The target is a helix-turn-helix transcriptional regulator from Weissella confusa.

Target sequence: MGTQNLAERINEIRTEKNIAIDEIEAAGVSRSQYYRFIRGEASLTAVELWQIEMLFSISFSELMEGVAEKPYQLNIGELAQLPDADLIRERERVMAAYDEQRFPLGMQVMHVINIILARRQGIDYSDDVKALYDDFRKLKSFSLFEMRVTSLIGIDLTPKRFLTLYQKFIESV

Starting minibinder sequence: SMFMLLKLIESRLNRNASEMPKDKVEMIKEMIKKAKTPEEVQVVIDLFMQLFLEVIEKQNGGGGFDKDAFLAEIFNN

All structures and changes in binding described here are computed predictions, not measurements.

## Design 1: F52Y/Q59F

The starting minibinder is the first template. In its third helix, F52 rests against target P159, F162 and L163, while Q59 grazes P159. Mutating both gives a far poorer predicted binder, with no reliable model of the complex. The tyrosine hydroxyl may be unwelcome on this nonpolar patch, although the bulk of F59 could also be responsible.

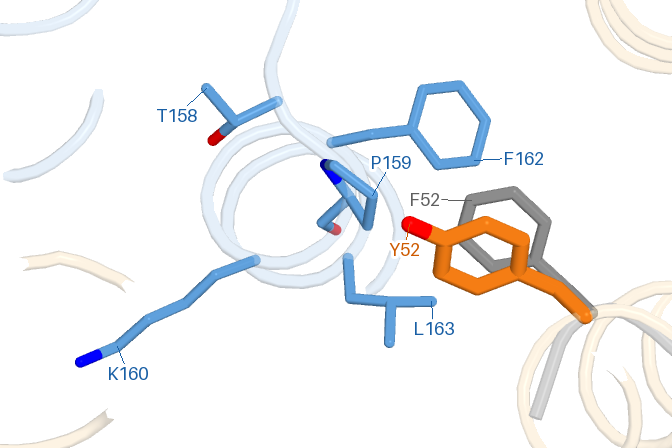
F52Y, overlaid on the template's pose near target P159, F162 and L163, with the old side chain gray, the new one orange and target residues blue. Dashes in these pictures mark polar contacts in a single prediction; the text follows the consensus of the predictions, so the two can differ.

## Design 2: R12Q/F75R

Binder R12, in the first helix, hydrogen bonds to the target backbone at G154 and L157 and lies against F162. F75, in the fourth, touches target Q167. Predicted affinity decreases sharply with R12Q/F75R. No dependable pose emerges, so the loss cannot be traced to either site.

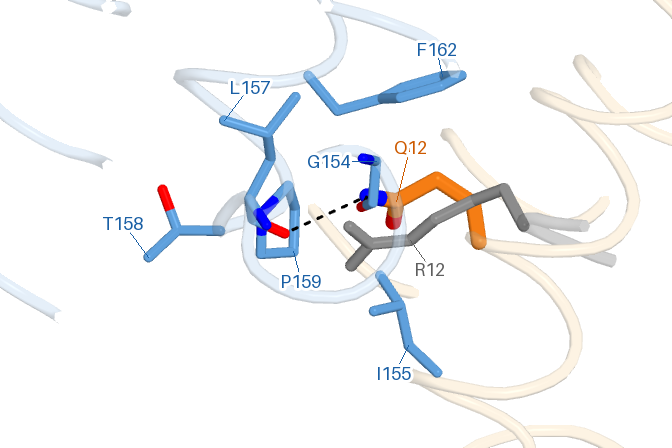
R12Q beside target G154, L157 and F162.

## Design 3: I9R/I45F

Binder I9 contacts target Y166, while I45 touches I170 and hydrogen bonds to Y166 through its backbone. The pair of mutations is predicted to diminish binding greatly, leaving the pose uncertain. A charge beside the Y166 ring or crowding by the phenylalanine could each be the cause.

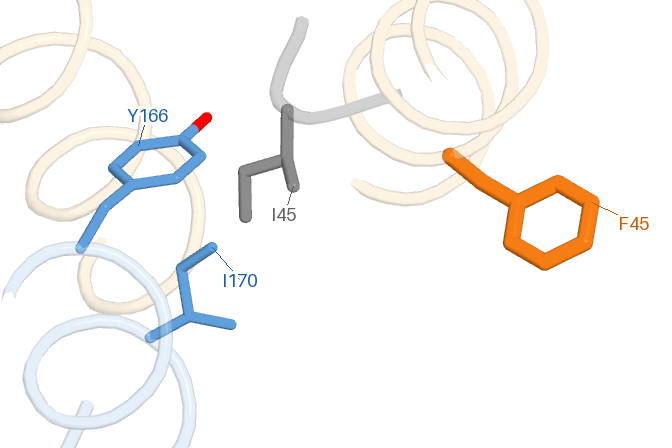
I45F, overlaid on the template's pose near target Y166 and I170.

## Design 4: S1A/F70W

The binder's terminal S1 touches target V173, and F70, in the fourth helix, meets K160 and L163. S1A/F70W is a much poorer predicted binder and cannot be placed with confidence. The large tryptophan seems the likelier obstacle, though the mutations are not tested separately.

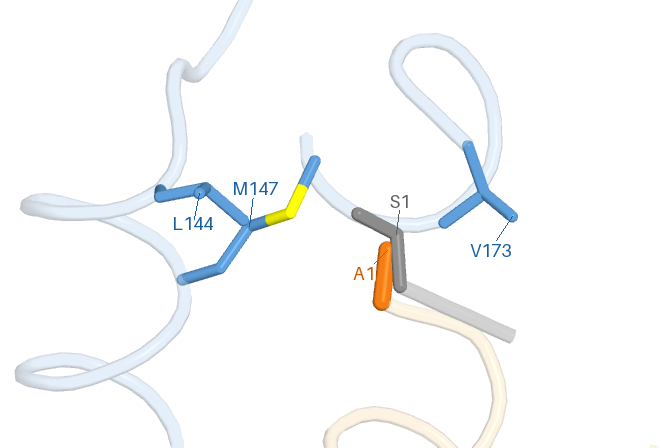
S1A near target L144, M147 and V173.

## Design 5: M4I/I74Q

Binder M4 lies against target M147 and F169, and I74 against K160, L163 and T164. Here predicted affinity decreases steeply, and the complex is unresolved. Branched isoleucine may fit less well than flexible methionine, or glutamine may be too polar to cover target L163.

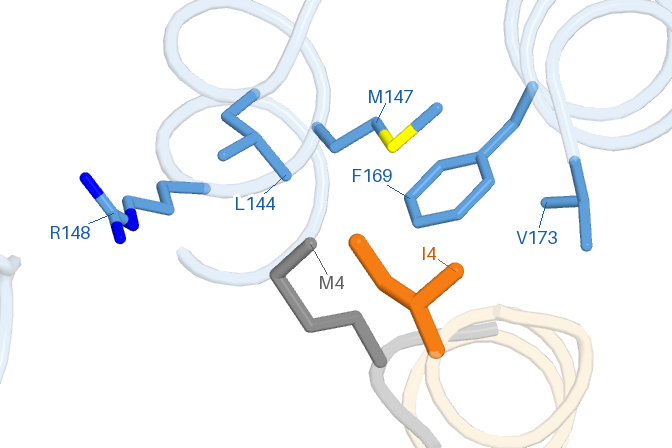
M4I, overlaid on the template's pose near target M147 and F169.

## Design 6: L5K/F52Y

Binder L5 nestles among target Y166, F169, I170 and V173, and F52 covers P159, F162 and L163. The result is a far poorer predicted binder without a credible pose. Both mutations put polar groups on hydrophobic surfaces, and burying the lysine's charge would probably be especially costly.

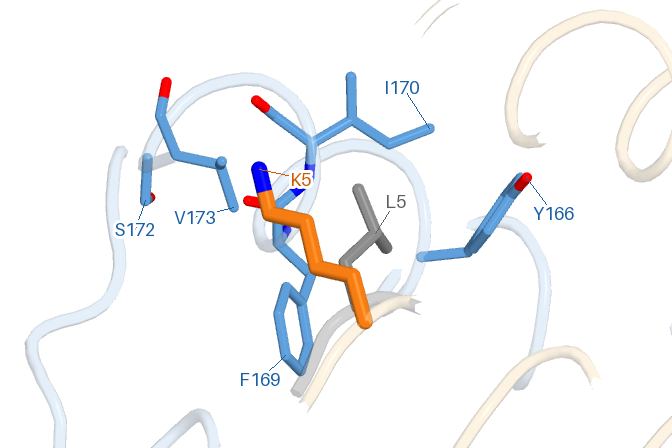
L5K, overlaid on the template's pose near target Y166, F169, I170 and V173.

## Design 7: I45K/Q50D

Both sites lie in the binder's third helix, where I45 contacts target Y166 and I170 and Q50 has no lasting target partner. Together the mutations are predicted to boost binding, and this design becomes the template. K45 still touches target I170, presumably through its hydrocarbon stem, but the backbone hydrogen bond to Y166 is gone. D50 makes no stable contact. These changes do not explain the gain, which could come from either mutation.

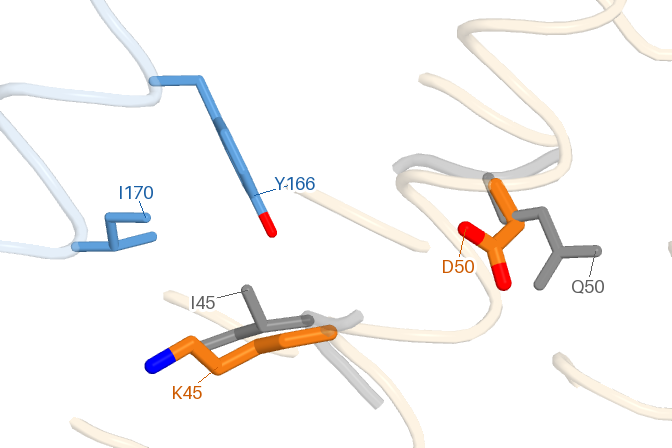
I45K/Q50D, with target Y166 and I170.

## Design 8: S1W/F75Y

Near opposite ends of the binder, S1 touches target V173 and F75 touches Q167. With S1W/F75Y, predicted affinity decreases. W1 reaches only the same valine, while Y75 keeps its contact with Q167 and adds a hydrogen bond to it. Such a bond may gain little if it merely replaces one to water, but the loss itself has no evident cause.

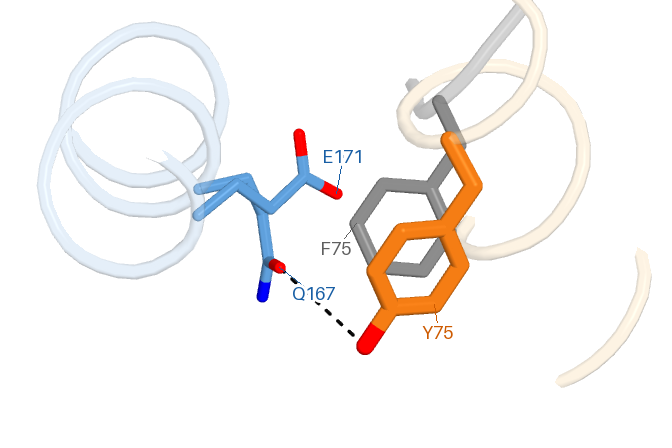
F75Y near target Q167 and E171.

## Design 9: R12Y/F48M

Binder R12 bonds to the target backbone at G154 and L157, and both it and F48 contact F162. F48 also meets target Y166. Replacing the two is predicted to diminish binding severely.

Y12 lies against target G154, I155 and F162 and retains only the bond to L157. M48 loses F162 and only brushes Y166, which binder M49 also leaves. Binder R15 trades its bond to target I155 for a salt bridge with D156, while N16 bonds to I155 and V55 reaches P159. These additions apparently cannot offset weaker packing on the target's aromatic rings.

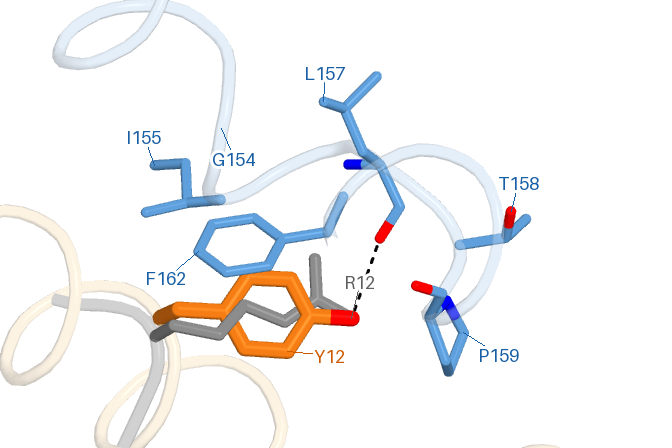
R12Y beside target G154, I155, L157 and F162.

## Design 10: R12Y/F48Y

The same tyrosine replaces binder R12 beside target G154 and L157, while F48, which rests on F162 and Y166, gains a hydroxyl. This too is a far poorer predicted binder, now without a trustworthy pose. Restoring a ring at position 48 does not rescue Y12, perhaps because the hydroxyl suits this nonpolar site badly.

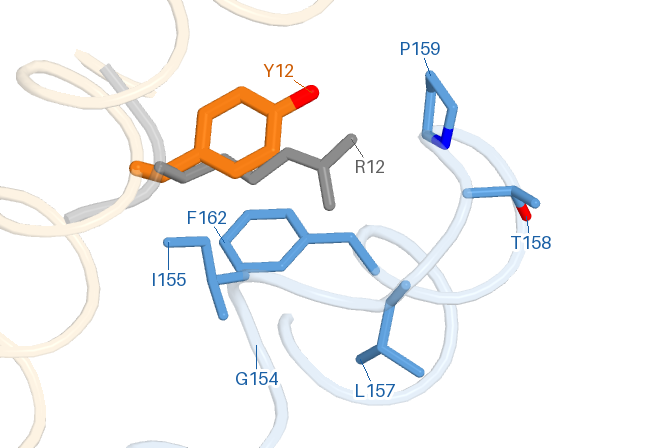
R12Y near target G154, L157 and F162.

## Design 11: R12G/F52M

Glycine removes the binder R12 side chain that bonds to target G154 and L157, and methionine replaces the F52 ring on P159, F162 and L163. Predicted affinity is essentially unchanged, and the template stays. G12 loses the hydrogen bonds and scarcely reaches F162, but M52 keeps the ring's partners. Binder L8, V55 and I56 gain contacts with target Y166, P159 and K160, respectively, so closer packing may compensate for the missing arginine.

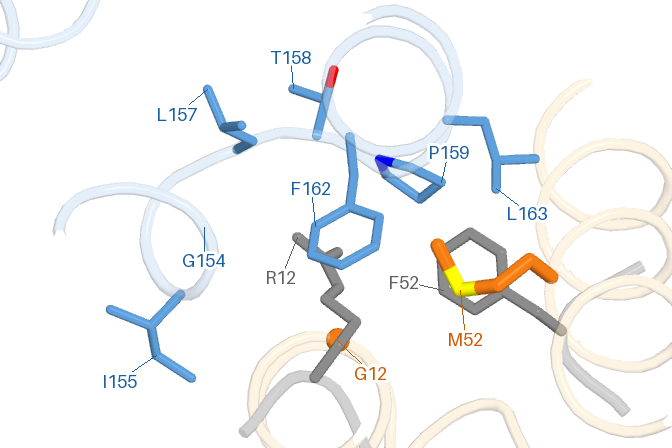
F52M and R12G near target G154, L157, P159, F162 and L163.

## Design 12: I9V/R12W

In the binder's first helix, I9 touches target Y166 and R12 reaches the backbone of G154 and L157. I9V/R12W is predicted to diminish binding greatly and yields no convincing complex. Tryptophan may be too bulky at position 12, as tyrosine may be, although the shorter valine could also loosen packing.

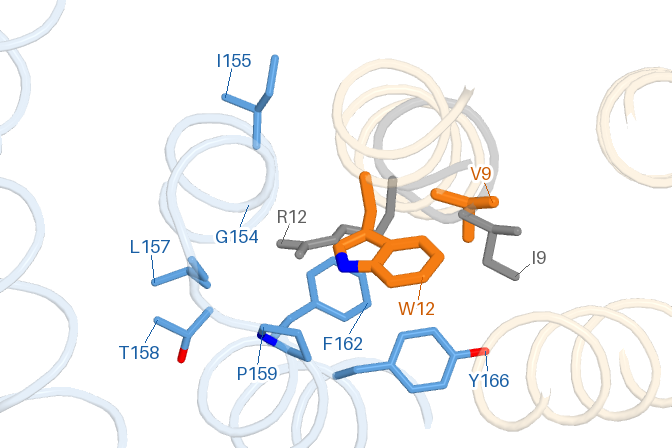
R12W and I9V near target G154, L157, F162 and Y166.

## Design 13: S1K/F70H

In the template, binder S1 contacts target V173 and F70 contacts L163. These mutations leave predicted affinity about level and are not retained. K1 extends to target L144 and M147, keeps V173 and hydrogen bonds to the backbone of S172. H70 touches target K160 and L163, and binder L5 gains V173. Extra contacts at a presumably mobile terminus may be worth little, or may be offset by the more polar histidine.

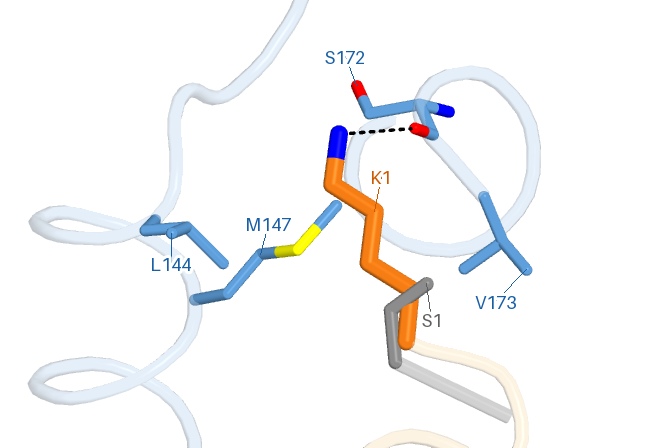
S1K among target L144, M147, S172 and V173.

## Design 14: S11G/R12K

Binder S11 skims target I155, next to the bonds from R12 to G154 and L157. Predicted affinity decreases dramatically on mutating both, and no pose is dependable. Lysine keeps the charge but lacks arginine's broad hydrogen-bonding head, and glycine may destabilize the helix. Since design 11 tolerates losing R12, the lost bonds alone seem an insufficient explanation.

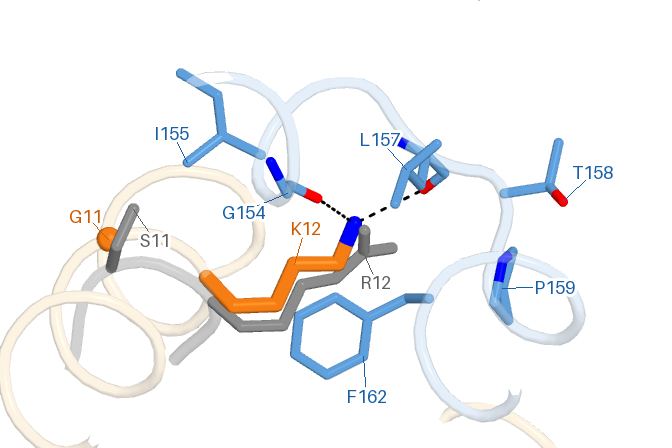
R12K and S11G near target G154, I155 and L157.

## Design 15: R12Y/F75H

This design alters binder R12, which bonds to target G154 and L157, and F75, which leans on Q167. It is a poorer predicted binder. Y12 keeps only the contact with target F162, and H75 has no stable partner. Binder R15 loses its bond to target I155 and M4 loses R148, although the N77 backbone bonds to R137. Every design containing Y12 falls behind, suggesting that the ring disturbs this stretch of the interface.

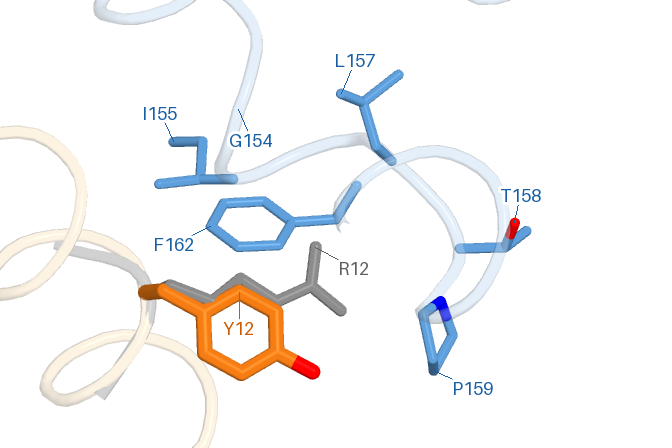
R12Y near target G154, I155, L157 and F162.

## Design 16: S18D/F52M

Binder S18 sits in a loop with no persistent target contact, whereas F52 lies on target P159, F162 and L163. Predicted affinity increases, making this the new template. D18 remains out of contact, and M52 holds P159 and L163 but releases F162. Binder V55 gains target P159, and I56 and F65 gain K160, while L8 loses T150. As in design 11, flexible methionine may let the third helix settle closer, though a contribution from D18 cannot be excluded.

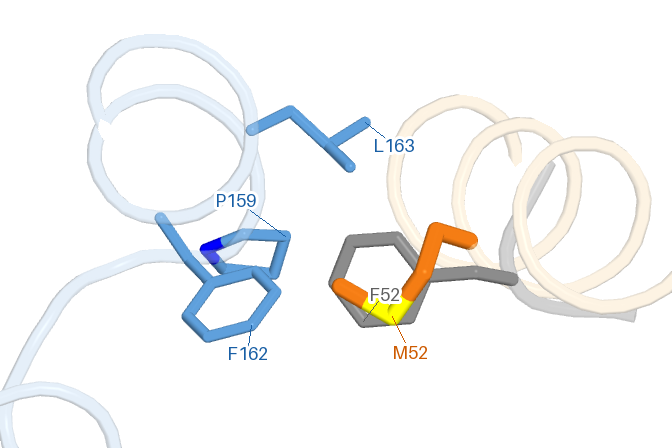
F52M against target P159, F162 and L163.

## Design 17: R12Q/F75K

On this template, binder R12 still bonds to target G154 and L157, and F75 still touches Q167. The mutations are predicted to leave binding much the same and are not adopted. Q12 keeps the G154 bond and the F162 contact, binder R15 takes over the bond to L157, and K75 touches Q167. This redistribution may explain the tolerance. The contrast with design 2 could reflect either the residue at position 75 or the changed template.

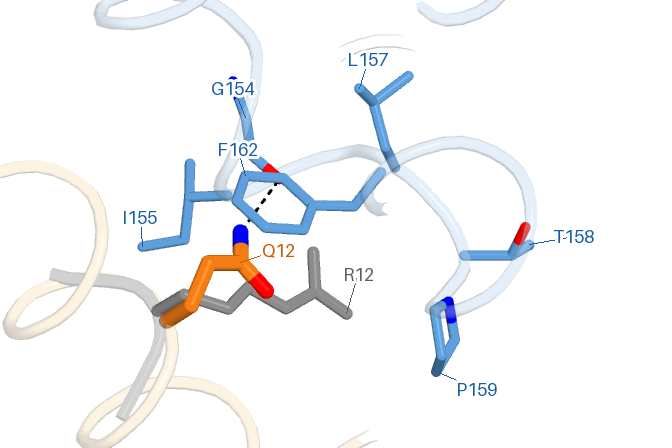
R12Q beside target G154, L157 and F162.

## Design 18: R12Q/R15K

Binder R12 bonds to the target backbone at G154 and L157, and R15, a helical turn away, bonds to and rests on I155. R12Q/R15K is a comparable predicted binder, so the template stands. Q12 holds target G154 and F162, while K15 stays against I155 and bonds to the backbone of both I155 and L157. The same target backbone positions remain engaged, which probably matters more than which side chain serves each.

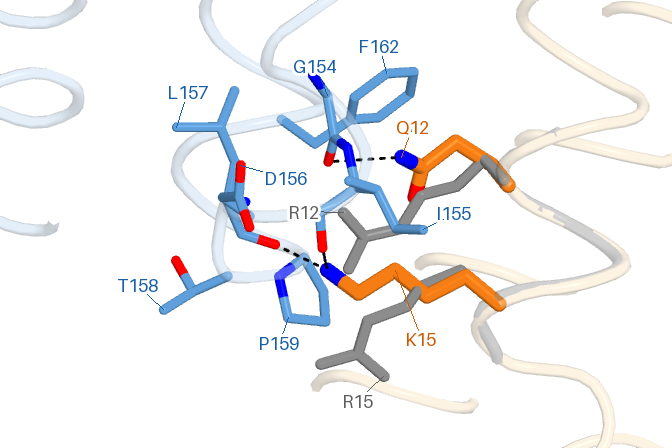
R12Q/R15K beside target G154, I155, L157 and F162.

## What the target favors

The best design overall is design 16, which carries S18D/I45K/Q50D/F52M. It is a far better predicted binder than the starting sequence, with a confidently modelled interface.

Final sequence: SMFMLLKLIESRLNRNADEMPKDKVEMIKEMIKKAKTPEEVQVVKDLFMDLMLEVIEKQNGGGGFDKDAFLAEIFNN

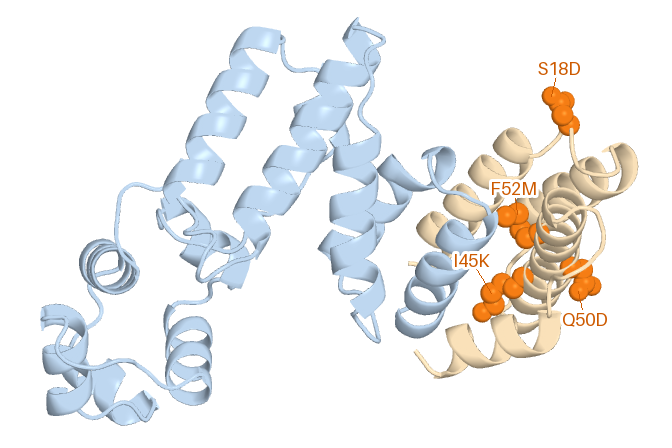
The final complex, with the target pale blue, the binder pale orange and side chains that differ from the start as orange spheres.

The predictions favor hydrophobic cover along the target's P159, F162, L163, Y166, F169 and I170. Binder M4, L5, L8 and I9 supply it from the first helix, F48, M49, M52, V55 and I56 from the third, and F70 and I74 from the fourth. Phenylalanine appears to suit position 48 and methionine position 52. Beside this patch, the target backbone at G154, I155 and L157 is well served by long hydrogen-bond donors at binder positions 12 and 15, either arginines or, on the final template, glutamine and lysine respectively. Positions 1, 45 and 75 can accept lysine, and the aspartates at 18 and 50 are retained without stable target contacts.

Since every mutation is tested with a partner, the warnings are inferences. The predictions argue against aromatic residues at binder position 12, glycine at 11, tryptophan at 70, and charged or polar groups at the hydrophobic positions 5, 9, 48, 52 and 74. Added contacts at the binder's ends are not by themselves a sign of higher predicted affinity.